# Fitting a helical minibinder to a bacterial acetyltransferase

The site posed a mixed chemical problem: nonpolar and aromatic patches lay among arginines and acidic residues, so a binder had to cover greasy surface without stranding the charges beside it. The target was the ribosomal protein S18-alanine N-acetyltransferase of Saccharospirillum. Nothing was tested at the bench, and all structures and binding effects came from a model.

Target sequence: MMHLTPADSRMLDRVRRIDLSAGLHPWPETALVRALQAGELQLATVGNETLGFLVSQAVLDETTLMHLAVAGEHQRQGWGWQMMQGWVEQQRRAGQQRLLLEVRTTNQAAISLYRSLGFDTVGQRRGYYVSPDDVEDALVMALTLSPTGSDPNGVGA

Starting binder, 65 residues: METIKERYERVLAKIKELIKEYADDKEEADYYEGSAILLEYVFEDEELSDERAIAILDKYEELIQ

Computed backbone of the complex, before any changes:
């Protein structure tokens, strides 16, 4: 069973290794340090194995997924989907109303994954990346959460 | 006294300066680029409340410290 567990600053070296092995767009070390210090970074684990991590930032009733990395040796085994599903459920239980993320338009695998979880495109930013073959845009995607933990009888309130 | 709009413009301008400062460091540039994308998206919402705007600017201002 995969678990999401907050990490602290002692995990910096492990987190950095995972991020670099994940391949596409590793974060700078200063960003990882900040996320660890703020308690915004969670490890994904099964038993004693660390599969990856994610960084998310809650502001009022909305949480943004800032970064997600699956360790290179654990990729293409469905863990990205399981991490996202677990995180979405975690945020729903916390009472969040909406989840937000940004993704490059060329990352079709991630976009397909997010759509399978119910995320829809809500914005686009043009011309952020210039490559030899194309100019890449960014999509902003969102998921509106249905309330969980509503107590219809309100006892104890 | 700085308005919310003035604060937004200052914070965004600083992020864009960092993108230029780190033009030769892809990890840093991409990180600040992603930050700018999200900040701009949030502030394009004409229904953005002052409470949410302030809370978001507090988070992004920490990023540029």

The binder met the target through helices 2 and 3. Each mutant was compared with the parent sequence, meaning the best design up to that point.

## Helix 2 and the target's strands

The first mutant combined Leu38→Met and Tyr41→Trp. Leu38 had rested on target Thr64, Met66 and Glu102, and Tyr41 on target Leu100, Val122, Arg125 and Val140. This variant was predicted to lose much of its affinity. It could not be placed reliably on the target, perhaps because a larger ring or a longer, floppier chain spoiled the fit against the strands.

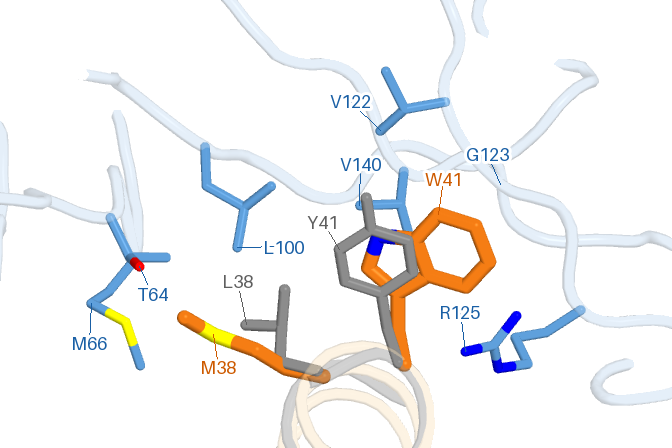
Tyr41→Trp and Leu38→Met overlaid on the parent's pose near target Met66, Leu100 and Val140, with old side chains gray, new ones orange and target residues blue. The close-ups each come from a single predicted structure, whose polar contacts are dashed; the text counts only contacts that most of the models share.

Glu40→Leu came with Glu51→Phe. Binder Glu40 had hydrogen-bonded to target Tyr128, and Glu51 had touched target Leu60. Modelled binding was greatly diminished, and the docking became uncertain. Leucine cannot accept that hydrogen bond, though either edit could have been responsible.

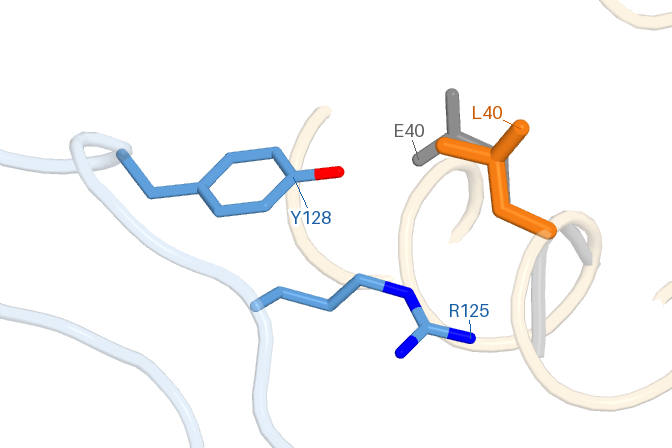
Glu40→Leu overlaid on the parent's pose, beside target Arg125 and Tyr128.

Glu27→Asp was paired with Tyr60→Phe. Glu27 had formed a salt bridge with target Arg16 and lain against target Pro26 and Pro28, while Tyr60 had grazed target Gln57 and Met66. The pair yielded a binder expected to grip about as firmly as the parent, which was retained. The shorter Asp27 kept only the proline contact at target Pro26, and Phe60 still brushed Gln57. The salt bridge therefore seemed dispensable.

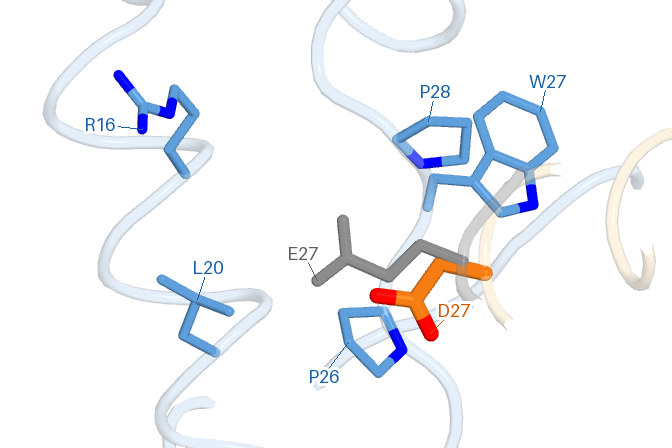
Glu27→Asp with target Arg16, Pro26 and Pro28.

Glu40→Val and Lys59→Ser followed. Binder Glu40 had bonded to target Tyr128, and Lys59 had paired with the target's own Glu40 while touching target Gln57. The prediction marked this as probably a far worse binder. No dependable complex emerged, plausibly because both helices gave up polar links at once.

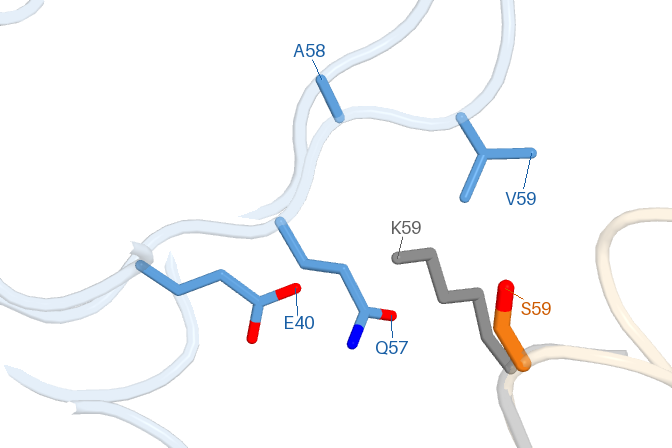
Lys59→Ser overlaid on the parent's pose, near target Glu40 and Gln57.

Ile37→Phe and Glu44→Phe replaced an isoleucine seated among target Glu102, Arg125, Tyr128 and Ala138, and a glutamate paired with Arg125. The computed change in binding was a large decrease. Phe37 reached target Leu139 and Val140 but left Tyr128, and Phe44 found no lasting partner. Binder Glu40 also lost its bond to Tyr128, and Tyr41 its contact with Arg125. Ring bulk, the missing charge or both may have unsettled this cluster.

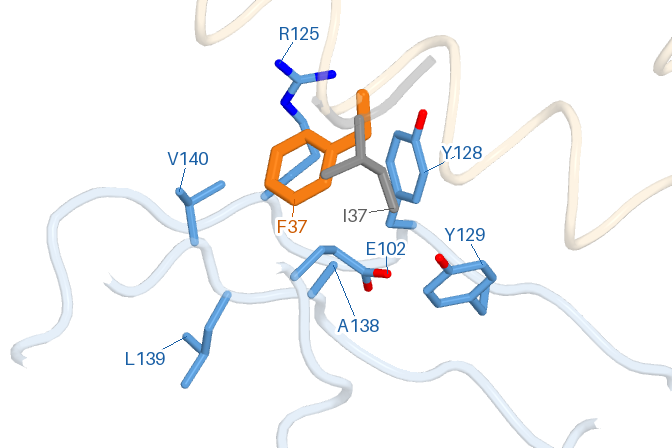
Ile37→Phe among target Glu102, Arg125, Tyr128 and Val140.

## The ends of helix 2 and the face of helix 3

In the mutant with Lys26→Val and Ala55→Val, the old lysine had sat near the like-charged target Arg104, and the alanine had skimmed target Val59. Owing to these edits, the modelled complex weakened. Val26 made no regular contact, and Val55 settled against Val59. Relieving repulsion and adding nonpolar contact would ordinarily help, so the contacts did not explain the result.

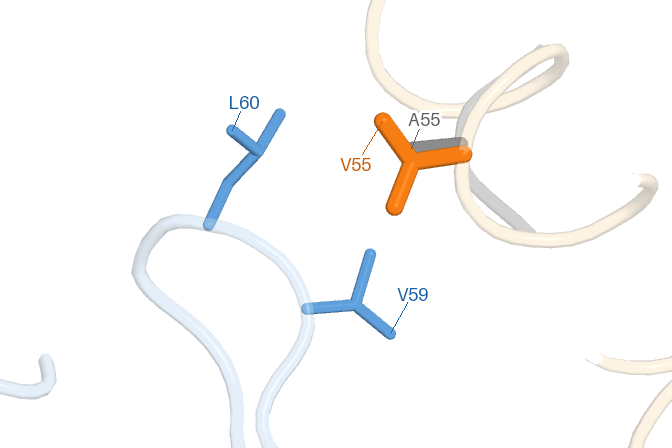
Ala55→Val beside target Val59 and Leu60.

Glu28→Lys accompanied Arg52→Tyr. Glu28 had touched target Pro28. Arg52 had bonded to the backbone of target Val59, leaned on Leu60 and formed a salt bridge with Asp61. The variant's predicted affinity fell steeply, and its position on the target was unresolved. Tyrosine could not replace arginine's charge, although the charge reversal at 28 may also have mattered.

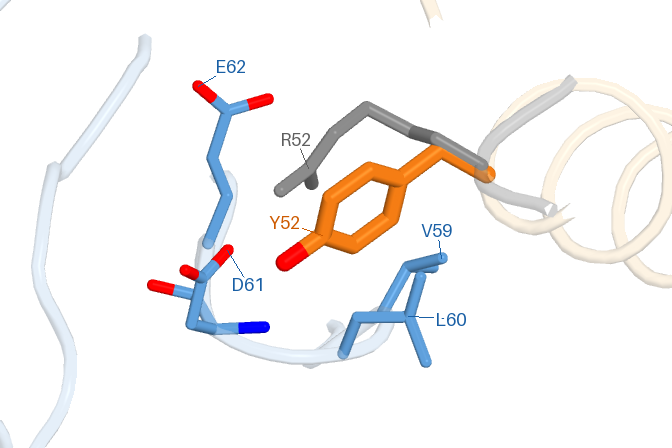
Arg52→Tyr overlaid on the parent's pose, near target Val59, Leu60 and Asp61.

Glu28→Leu and Glu40→Ile exchanged the binder's glutamates facing target Pro28 and Tyr128, respectively. Computed binding was severely diminished, with no trustworthy arrangement of the chains. Each position had now featured in several poor mutants, which suggested a preference for the acids without separating their roles.

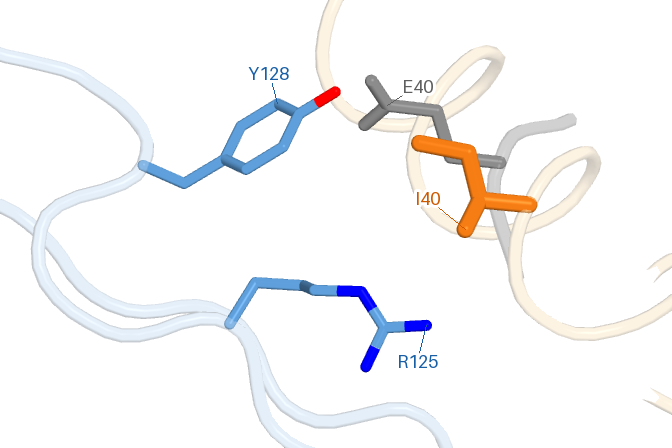
Glu40→Ile next to target Arg125 and Tyr128.

Glu27→Trp was made with Leu63→Gln. Glu27 had engaged target Arg16, Pro26 and Pro28, and Leu63 had just reached target Arg34. The resulting binder was predicted to grip less firmly than the parent. Trp27 lay against target Leu20 and Pro26, while Gln63 made only glancing contacts. Farther off, binder Tyr41 left target Arg125, and Arg52 lost its bond to the target backbone. Since Asp27 had dropped the Arg16 salt bridge without evident cost, tryptophan's bulk or the edit at 63 was a likelier cause.

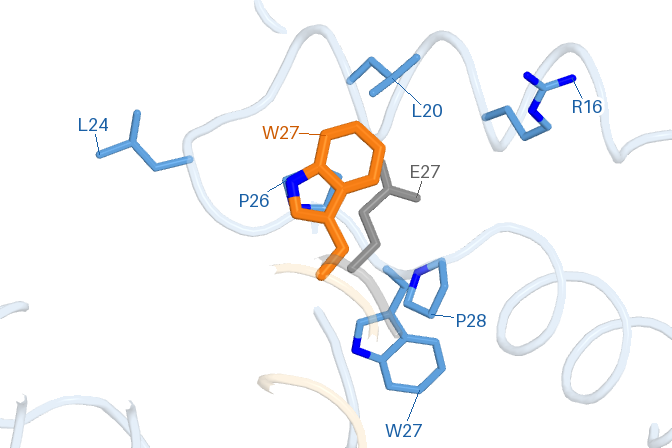
Glu27→Trp near target Arg16, Leu20 and Pro26.

Glu40→Lys and Leu63→Met altered the binder's hydrogen-bond partner for target Tyr128 and its light contact with target Arg34. This was probably a much poorer binder, according to a prediction that found no convincing docking. A lysine near target Arg125 could be repelled, but loss of the carboxylate was the explanation that fitted every substitution at 40.

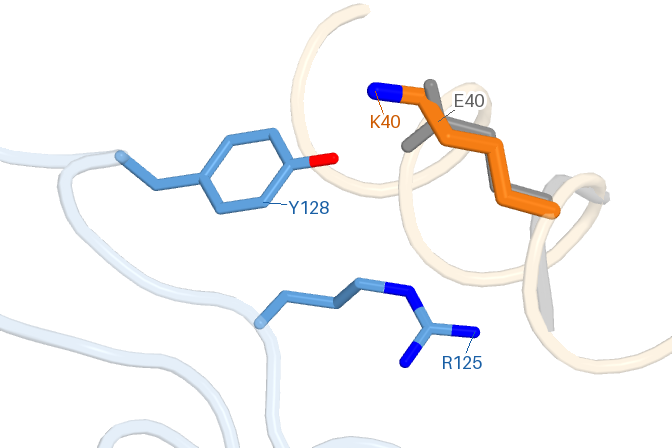
Glu40→Lys overlaid on the parent's pose, facing target Arg125 and Tyr128.

## Helix 2 beside the target's paired tyrosines

Ala29→Lys and Gly34→Ala changed an alanine with no regular target contact and a glycine that only approached target Glu102. Predicted binding increased, and this mutant became the parent sequence. Lys29 hydrogen-bonded to the backbone of target Val130, and Ala34 brushed Glu102 and Tyr129. Binder Lys26 and Asp30 gained bonds to target His25, while Tyr31 lost one to target Arg34. Lysine's reach and alanine's greater helix propensity could each have helped.

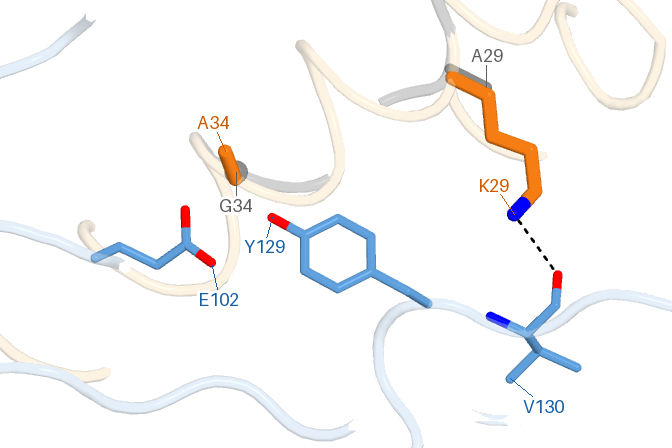
Gly34→Ala and Ala29→Lys with target Glu102, Tyr129 and Val130.

On that parent, Asp30→Tyr was combined with Glu51→Asp. Asp30 had bonded to target His25, paired with Arg104 and touched Tyr129, and Glu51 had met target Leu60. With these edits the computed complex weakened drastically and had no well-defined geometry. Replacing a compact, well-partnered acid with a neutral ring seemed the greater disturbance, though it was not tested alone.

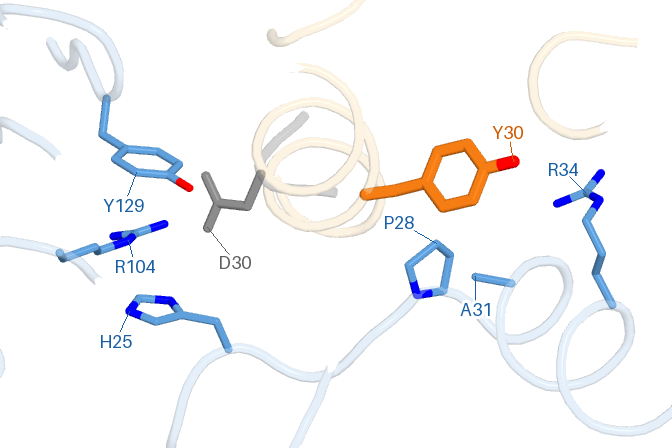
Asp30→Tyr overlaid on the parent's pose, near target His25, Arg104 and Tyr129.

Ala36→Gln and Ile37→Trp enlarged neighbouring residues. Ala36 had lain against target Tyr128, and Ile37 among target Glu102, Arg125, Tyr128, Tyr129 and Ala138. The variant was expected to lose a great deal of affinity, and its placement was unreliable. Together with the Phe37 mutant, this hinted that the recess suited isoleucine better than a ring, though Gln36 might also have crowded it.

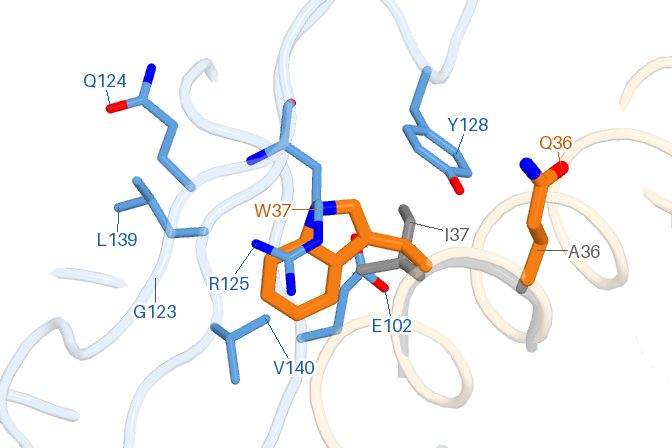
Ile37→Trp and Ala36→Gln overlaid on the parent's pose, near target Glu102, Arg125 and Tyr128.

## The flanks of helix 2

Ala13→Gly came with Val42→Lys. Ala13, in helix 1, had made no consistent target contact, and Val42 had grazed target Leu100. Modelled binding was enhanced, and both edits passed into the parent sequence. Lys42 lay against Leu100 and hydrogen-bonded to target Thr64, while Gly13 stayed out of contact and binder Ile56 left target Val59. The longer side chain at 42 probably covered Leu100 better, although a contribution from Gly13 was not excluded.

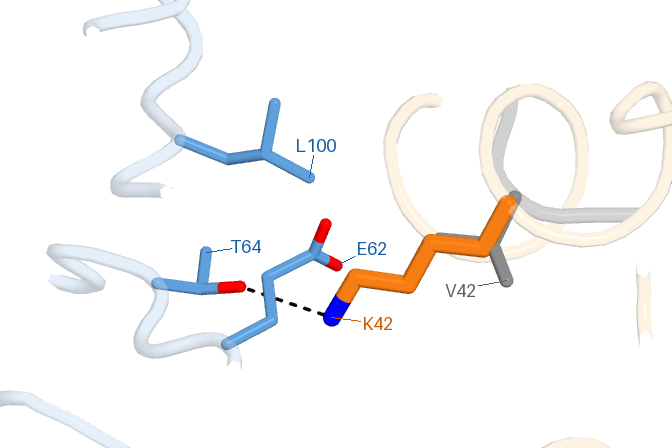
Val42→Lys beside target Glu62, Thr64 and Leu100.

Tyr31→Phe and Lys42→Met came next. Tyr31 had rested on target Trp27, Pro28 and Ala31 and, in this parent, again bonded to target Arg34. Lys42 had met target Thr64 and Leu100. The pair gave a binder predicted to hold about as firmly, and the parent was kept. Both side-chain hydrogen bonds disappeared, but the nonpolar contacts remained, and binder Glu62 gained a backbone-mediated bond to Arg34. Packing apparently mattered more than the polar tips at these positions.

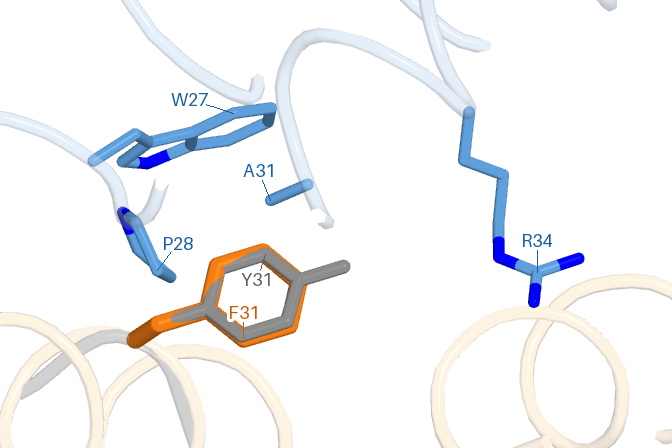
Tyr31→Phe against target Trp27, Pro28, Ala31 and Arg34.

Lys26→Ile was joined by Tyr60→Asp. Lys26 had bonded to target His25 near Arg104, and Tyr60 had skimmed target Met66. The model pointed to a probably far weaker binder and could not settle its position. As with Val26, removing the like charge brought no evident benefit. Alternatively, aspartate may have disturbed helix 3 where phenylalanine had been tolerated.

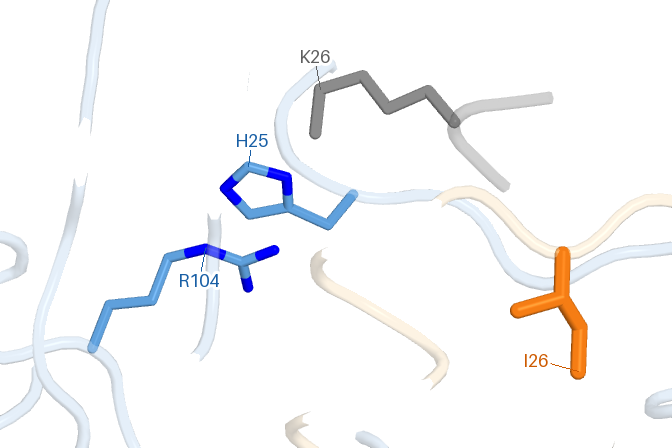
Lys26→Ile overlaid on the parent's pose, near target His25 and Arg104.

Glu33→Val and Ser35→Leu replaced a glutamate lying across target Tyr128 and Tyr129 and a serine without a regular target partner. The computed change in binding was an increase, and the mutant became the parent. Val33 kept both tyrosine contacts, and Leu35 lightly touched target Met66. Binder Glu40 gained a salt bridge to target Arg125, Leu38 reached target Leu100, and Glu28 bonded to target Thr30, while the contacts of Lys26 with His25 and Glu51 with Leu60 lapsed. Nonpolar side chains plausibly suited these aromatic and methionine surfaces better, though neither edit was isolated.

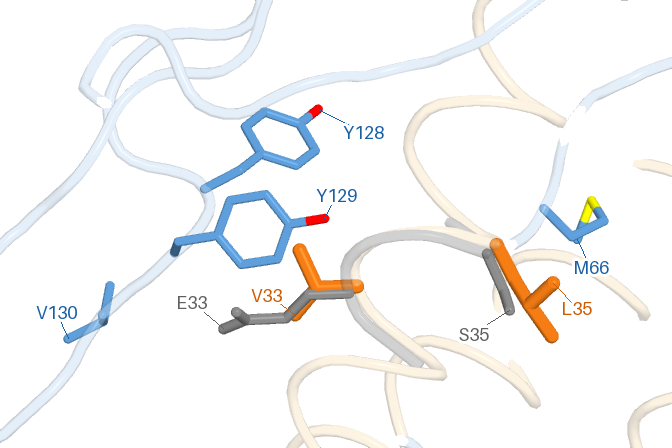
Glu33→Val and Ser35→Leu with target Met66, Tyr128 and Tyr129.

## The whole interface

The best design carried Ala13→Gly, Ala29→Lys, Glu33→Val, Gly34→Ala, Ser35→Leu and Val42→Lys. It was predicted to bind far better than the starting design, with a confidently modelled interface.

Final binder: METIKERYERVLGKIKELIKEYADDKEEKDYYVALAILLEYKFEDEELSDERAIAILDKYEELIQ

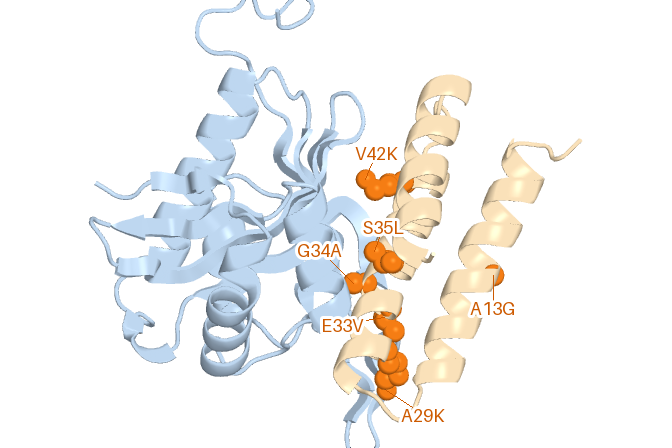
The final complex, with the target pale blue, the binder pale orange and side chains differing from the start as orange spheres.

Because edits always came in pairs, preferences at single positions remained inferences. The predictions favored a nonpolar face on binder helix 2: an aromatic ring at 31 against target Trp27 and Pro28, Val33 on the paired tyrosines, a small Ala34, and Ile37, Leu38 and Tyr41 against the strands. Leu35 near target Met66 and a long side chain at 42, lysine or methionine, over target Leu100 extended that face.

Around it, they favored complementary polar groups. Binder Asp30 paired with target Arg104, Glu40 and Glu44 with target Arg125, and Lys29 reached the target backbone at Val130. On helix 3, Arg52 and Lys59 met target Asp61 and Glu40. The salt bridge at binder position 27 and the hydroxyl at 31 appeared optional.

The predictions argued against larger rings at binder positions 30, 37 and 41, against removing the acids at 28, 30, 40 and 44 or the bases at 52 and 59, and against branched nonpolar residues at 26. What they favored was to keep the established core and charge pairs while adding modest contacts alongside them.